User: How does this antibody Fv sit on its target, a cytidine deaminase from an unclassified Candidatus Heimdallarchaeota?

Target: MEEDMILKLKKIAKEAMSKAYAPYSGFIVGAALLSEDEQIFSGCNIENKSLTPTVCAERTAIFKAISEGVLNFKAMGIITTDDNFTAPCGVCRQVMSEFMDDNFKIILFNNKGESKKYDFGYFFKGRFEPNSKIGNKKN

Starting design: VH: QVQLVQSGAEVRKPGASVKVSCKASGDTSFYHITSWVRQAPGQGLEWMGSIQNPRFPAAYAQKFQGRVTITADESTSTAYMELSSLRSEDTAIYYCARTGLGSPYTASWGKGTLVTVSS VL: DIQMTQSPSTLSASIGDRVTITCRASEGIDDKLAWYQQKPGKAPKLLIYKADSLQSGAPSRFSGSGSGTDFTLTISSLQPDDFATYYCQQAKGLSRTFGGGTKLEIK

Co-folded model of the target and the binder:
């Protein structure tokens, strides 16, 4: 993926992060979801007092894209205010697995402007398929 | 390192208003939760309200609802607390305090602003 | 607003004693509790966050425990520097209410 696109995803994710609603935890996150046809959908986290209804930045971006009829994705940039790199949470990984394959690119940005690139398969193994055999193995 | 610099001591008459400022140095304020906490002479700590992103409403303690207004100016990294309809019971030290980055726990405190309400 | 009930209000103890201060929330707050130390004329300092996590720079003789509604701050062996007032604070709701405080005095 081109460095110019990575910088664009970082910029868009950072702008989205500044719009976060996180009065409970104080932790803010921005995401920029890149479609195969190079549209970009931004998201920020939107917290709820009960925590469980909280929507992460990653899901906000995905749901926006899906609701606009965009179904094919190639990358997501994720930025937080943490100096360390913050991986998607388990709920977000599960939602991503519905629409993204193991080669989907995840770019994590920290508060220092540094990035790390991953394939989604590093974060999520053993995909659940409702009509699959138990164990989900072909061998 | 975050430092919180508060405005100086204030004296007011009952019925007036007071506005206290809190400027953060070395950090951006809209990424933290900023709280206002007061302490009357010989009394405990009393949470008054908090603000994070000024595009959203601040949260207020029920007993101060309608009398306190908390705002923030992103461009100057400054939070404000205004308390109206002052009474003698409002004489206290007013602290601003901030959470750690990405944390709900208050980690940094200003030195406090003494507000005296007397006739 | 979630109410925080702290006890005792005053505690007299000797150097070397193990002391325990309790805090009860009016509703469940999970582990969203902090403990603060305040000395006269000074702003409070954070000691414990997330109920049981020691703040960087705080002495290891301080520990916290509890979840839900009942929480405890323990000083394992009281030192001269520990005579102060201690406050709990809940950090679960938008309101971030404090307990009434515990003044720890030399016996």
């Amino acid at each position: 993926m081109e460095e110019d696109m990575i910088l664009k995803l970082k910029k868009i994710a950072k702008e989205a992060m500044s719009k976060a609603y996180a009065p409970y935890s104080g932790f803010i996150v921005g995401a920029a979801l890149l479609s195969e046809d190079e549209q970009i959908f931004s998201g920020c986290n939107i917290e709820n007092k009960s925590l469980t209804p909280t929507v992460c930045a990653e899901r906000t971006a995905i749901f926006k894209a899906i609701s606009e009829g965009v179904l094919n994705f190639k990358a997501m940039g994720i930025i937080t205010t943490d100096d360390n790199f913050t991986a998607p949470c388990g709920v977000c990984r599960q939602v991503m697995s519905e629409f993204m394959d193991d080669n989907f690119k995840i770019i994590l940005f920290n508060n220092k402007g540094e990035s790390k690139k991953y394939d989604f398969g590093y974060f999520f193994k053993g995909r659940f398929e409702p009509n699959s055999k138990i164990g989900n193995k072909k061998n | 390192q975050v430092q919180l610099v508060q405005s100086g001591a204030e004296v007011r008459k009952p019925g007036a208003s007071v506005k206290v400022s809190c400027k953060a140095s070395g950090d951006t304020s809209f990424y933290h939760i900023t709280s206002w906490v007061r302490q009357a002479p010989g009394q405990g700590l009393e949470w008054m309200g908090s603000i994070q992103n000024p595009r959203f409403p601040a949260a207020y303690a029920q007993k101060f609802q309608g009398r306190v207004t908390i705002t923030a100016d992103e461009s100057t990294s400054t939070a404000y607390m205004e308390l109206s309809s002052l009474r003698s019971e409002d004489t206290a030290i007013y602290y601003c305090a901030r959470t750690g980055l990405g944390s709900p726990y208050t980690a940094s405190w200003g030195k406090g602003t003494l507000v005296t309400v007397s006739s | 607003d979630i109410q925080m009930t702290q006890s005792p209000s005053t505690l007299s103890a000797s150097i070397g004693d193990r002391v325990t201060i309790t805090c009860r929330a009016s509703e469940g707050i999970d582990d969203k509790l902090a403990w603060y130390q305040q000395k006269p004329g000074k702003a409070p300092k954070l000691l414990i966050y997330k109920a049981d996590s020691l703040q960087s720079g705080a002495p290891s003789r301080f520990s916290g425990s509890g979840s839900g509604t009942d929480f405890t701050l323990t000083i394992s062996s009281l030192q001269p520097d520990d005579f102060a007032t201690y406050y709990c604070q809940q950090a679960k709701g938008l309101s971030r209410t404090f307990g009434g405080g515990t003044k720890l005095e030399i016996k």

Advisor: All structures and outcomes here come from computation, not measurement. Numbering is sequential along each chain.

The Fv covers the end of a target helix and the following loop. VH F30 rests on target S18, and VH Y31 on target M17, I28 and T81. VH Q52 and N53 hydrogen-bond to the target backbone at A22 and S18, while VL R96 does so at P23 and Y24. This design is the first reference, and each round is compared with the best so far.

User: What does VH N53W/R55L do?

Advisor: N53 bonds to the target's S18 backbone, and R55 lies against target K19. Predicted affinity falls sharply. No reliable pose emerges, perhaps because tryptophan cannot reproduce asparagine's compact hydrogen bond, though either mutation could be responsible.

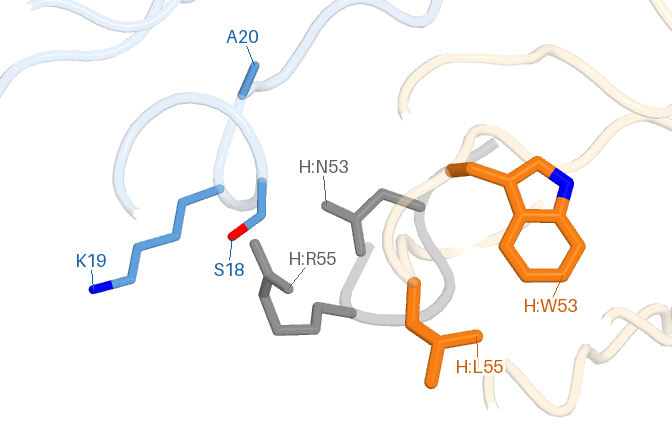
VH N53W/R55L overlaid on the earlier pose near target S18, K19 and A20, with old side chains gray, new ones orange and target residues blue. These views use one predicted model apiece and draw its polar contacts as dashes; some don't hold up in repeat predictions, and the text doesn't count them.

User: And VH F56I with VL L94F?

Advisor: F56 packs against target Y21, and L94 against target P23 and Y24. The modelled interaction gets much weaker, and the docking is uncertain. Isoleucine may be a poor substitute for a ring beside Y21.

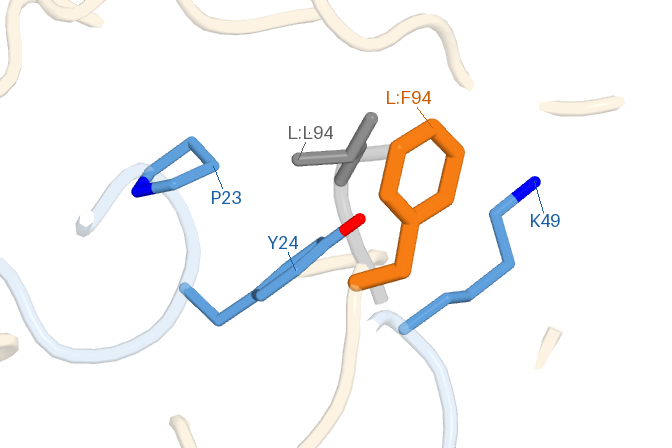
VL L94F near target P23, Y24 and K49.

User: What about VH F56Y/L101Y?

Advisor: F56 meets target Y21, while L101 only grazes target T81 and N111. The pair scores far below the reference. Without a trustworthy pose, the contacts cannot say why.

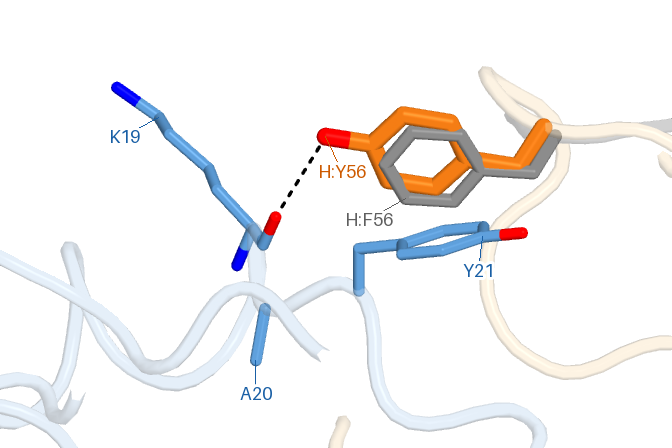
VH F56Y near target K19, A20 and Y21.

User: How does VH I33M/L101Q fare?

Advisor: I33 sits against target P23 and G26, and L101 brushes target T81 and N111. Predicted affinity holds about level, so the reference stays. Q101 packs against T81 and bonds to its backbone, but M33 only skims P23, and VH Q52 loses its bond to target A22. Gains and losses plausibly cancel.

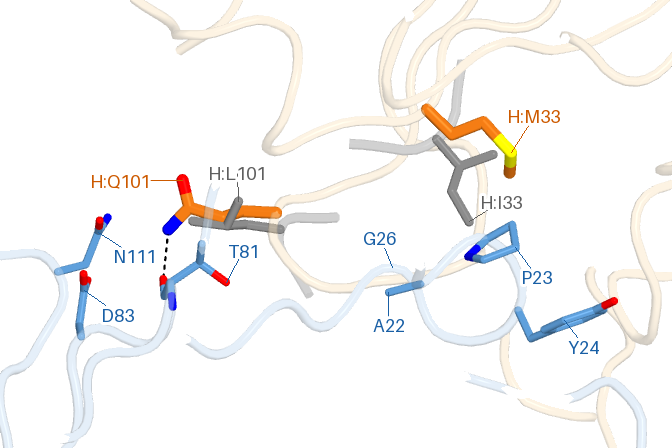
VH I33M/L101Q near target P23, G26, T81 and N111.

User: What happens with VH G102I/S103H?

Advisor: G102 lies lightly along target S25, G26, F27 and T81, and S103 shares a backbone hydrogen bond with S25. The design scores far lower in the predictions and finds no dependable placement. This stretch of CDR-H3 may run too close to the target for larger side chains.

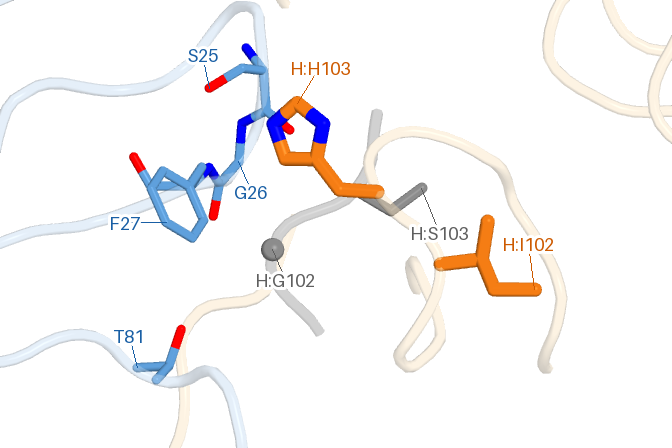
VH G102I/S103H overlaid on the earlier pose near target S25, G26, F27 and T81.

User: And VH L101Y with VL L94F?

Advisor: L101 is at the edge of target T81 and N111, and L94 covers target P23 and Y24. Predicted affinity falls. Y101 packs against T81, but F94 keeps only Y24, suggesting that the rigid ring fits this turn less well than leucine.

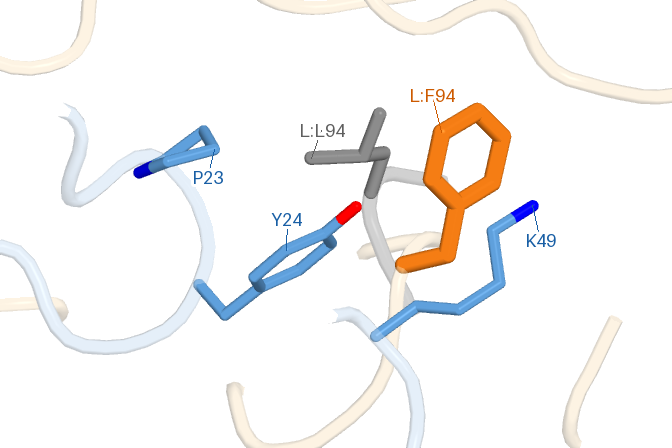
VL L94F beside target P23, Y24 and K49.

User: What about VH R55W/P104D?

Advisor: R55 leans on target K19, and P104 on target S25. The modelled interaction weakens greatly, leaving the pose unresolved. Losing proline might loosen CDR-H3, or tryptophan might fit badly beside K19.

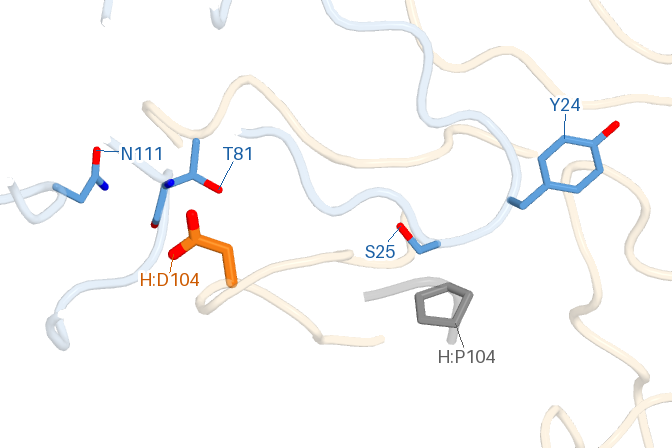
VH P104D overlaid on the earlier pose near target Y24, S25, T81 and N111.

User: How about VH L101S with VL G93D?

Advisor: L101 makes glancing contact with target T81 and N111, as G93 does with target Y24. Predicted affinity rises, and this becomes the reference. S101 hydrogen-bonds to T81, while D93 has no consistent partner. VH Q52 gains packing on target P23 and VH N53 a bond to the target's A20 backbone, though VL R96 loses its bond to P23. A small hydroxyl may suit T81, but the round does not separate the mutations.

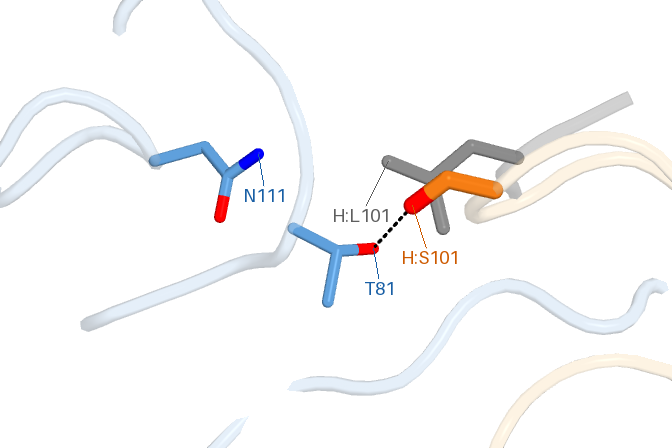
VH L101S near target T81 and N111.

User: From there, what does VH Y31R with VL L94K do?

Advisor: In this reference, Y31 rests on target I28, and L94 on target P23 and Y24. The variant scores about the same and is not kept. R31 packs against I28 and T81 and bonds to target N111, while K94 retains both contacts and bonds to target Y21. Their long carbon chains probably replace the old packing, with the new bonds only repaying the cost of shedding water.

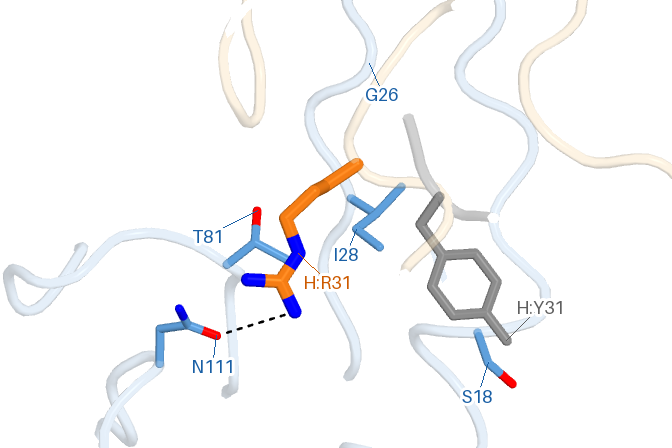
VH Y31R near target I28, T81 and N111.

User: And VH G102F/P104I?

Advisor: G102 skims target S25 through F27 and T81, and P104 sits on S25. Predicted affinity falls steeply, with no credible docking. Crowding at 102 and the loss of proline's constraint are both possible causes.

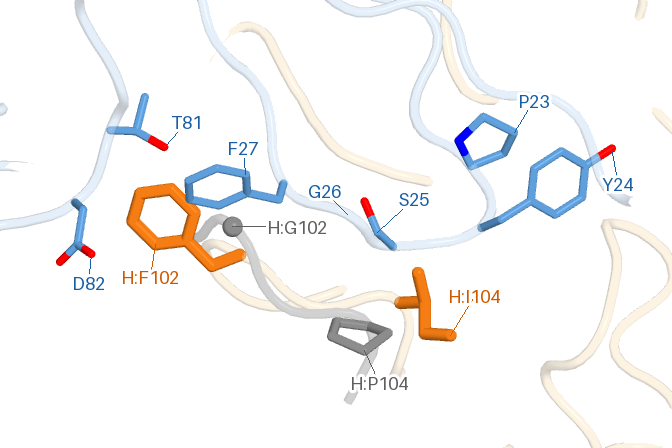
VH G102F/P104I near target S25, G26, F27 and T81.

User: What about VH Y31E/G102L?

Advisor: Y31 contacts target I28, and G102 runs close to the target's S25 to F27 stretch and T81. The modelled interaction is far weaker, and its geometry is unclear. Bulk at 102 is again a suspect, although glutamate may also be unwelcome beside hydrophobic I28.

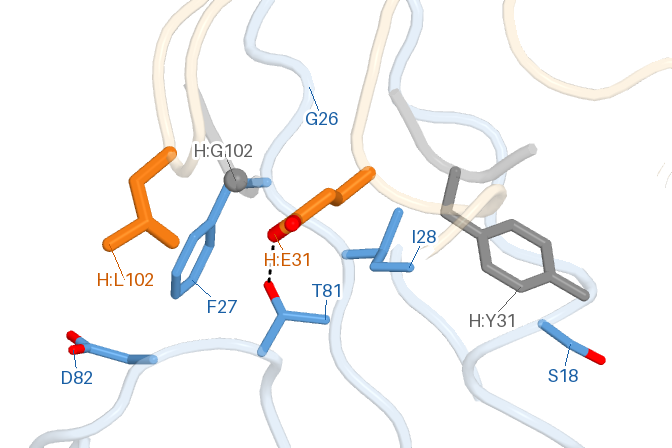
VH Y31E/G102L near target G26, F27, I28 and T81.

User: How does VH I33V/S103I do?

Advisor: I33 packs against target P23 and G26, while S103 now just brushes target S25 and G26. This scores far below the reference. V33 keeps only P23, and I103 makes no lasting contact. VH Q52 and VL R96 gain bonds to the target backbone, so the contacts explain the size of the drop poorly. Branched isoleucine may distort CDR-H3.

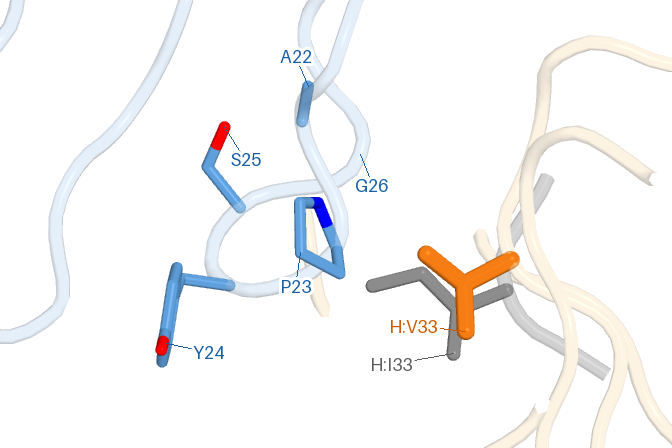
VH I33V near target P23 and G26.

User: And VH P104V with VL L94F?

Advisor: P104 touches target S25, and L94 touches target P23 and Y24. Predicted affinity drops a long way, and no pose is convincing. F94 allowed a defined pose earlier, which points tentatively to the lost proline.

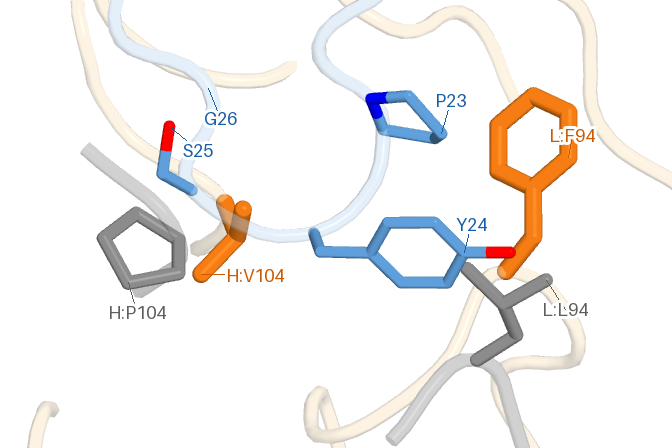
VH P104V and VL L94F near target P23, Y24 and S25.

User: What about VH F56Y with VL S95P?

Advisor: F56 lies on target Y21, and S95 has no regular target contact. The modelled interaction gets stronger, making this the new reference. Y56 keeps Y21 and adds a bond to the target's K19 backbone, which VH R55 gives up. P95 stays off the target, but VL D93 gains a salt bridge with target K49 and VL R96 bonds to the target's Y24 backbone. VH I33 loses target P23. Proline may help shape CDR-L3. Since F56Y also appeared in a much lower-scoring pair, the credit belongs to the combination.

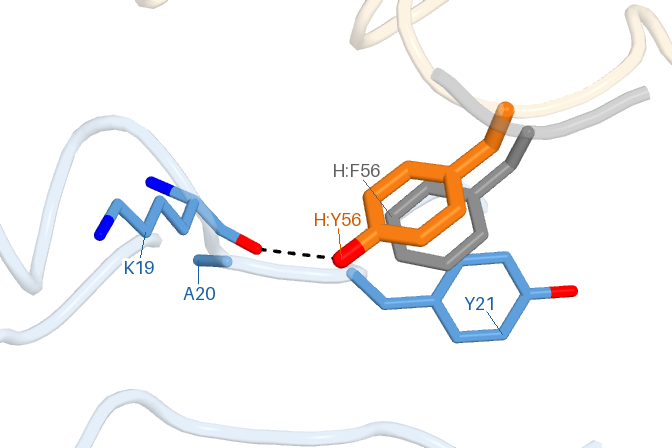
VH F56Y beside target K19, A20 and Y21.

User: What does VH G102S with VL D93F do?

Advisor: G102 lightly touches target S25 through F27 and T81, and D93 packs and pairs its charge with target K49. Predicted affinity is essentially unchanged, so the reference stands. S102 packs against F27 and bonds to T81, while F93 only grazes K49. VH I33 regains target P23, and VL K92 meets target L51. Serine seems small enough to fit, and these gains may offset the lost salt bridge.

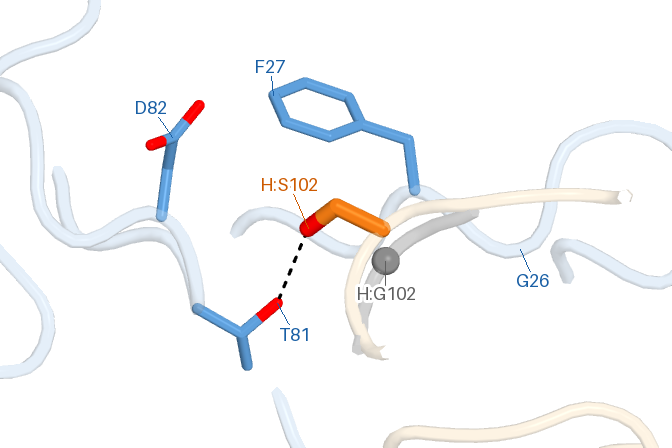
VH G102S near target G26, F27 and T81.

User: And VH R55P/S101L?

Advisor: R55 rests against target K19, and S101 now only brushes target T81. The modelled interaction becomes much weaker. P55 loses steady contact, and L101 packs against T81. VH Y31 loses T81 and VH N53 its bond to target A20, despite gains at VH I33 and Q52. Proline may reshape CDR-H2, and restoring leucine may undo an earlier benefit.

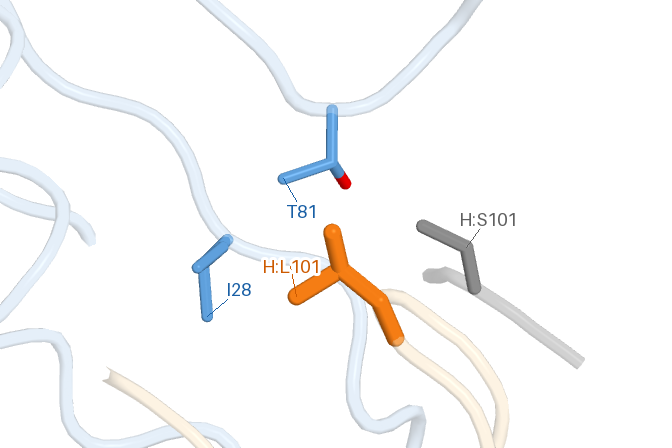
VH S101L near target I28 and T81.

User: Which design comes out best, and what does this target want?

Advisor: The best carries VH F56Y/L101S and VL G93D/S95P. Its predicted affinity is far above the start's, with moderate confidence in the interface.

Its sequence: VH: QVQLVQSGAEVRKPGASVKVSCKASGDTSFYHITSWVRQAPGQGLEWMGSIQNPRYPAAYAQKFQGRVTITADESTSTAYMELSSLRSEDTAIYYCARTGSGSPYTASWGKGTLVTVSS VL: DIQMTQSPSTLSASIGDRVTITCRASEGIDDKLAWYQQKPGKAPKLLIYKADSLQSGAPSRFSGSGSGTDFTLTISSLQPDDFATYYCQQAKDLPRTFGGGTKLEIK

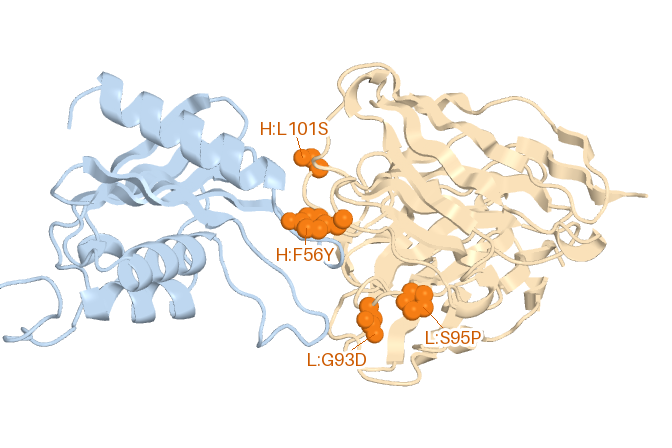
The whole final complex, with the target pale blue, the binder pale orange and the mutated side chains as orange spheres.

The predictions favor polar groups that meet the target's exposed backbone: VH Q52 at A22, N53 at S18 and A20, Y56 at K19, and VL R96 at Y24. Packing comes from the rings of VH F30 and Y31 around target I28, VH I33 at G26, VH R55 along K19, VH Y56 on Y21, and VL L94 over P23 and Y24. Long, positively charged side chains appear tolerated at VH 31 and VL 94. The best design also pairs VL D93 with target K49, with proline nearby at VL 95.

In CDR-H3, the predictions favor small residues at VH 101 to 103 and proline at 104. They argue against bulk at VH 102 or 103, replacing VH R55 or P104, and phenylalanine at VL 94. Because every mutation came in a pair, these single-position preferences remain inferences.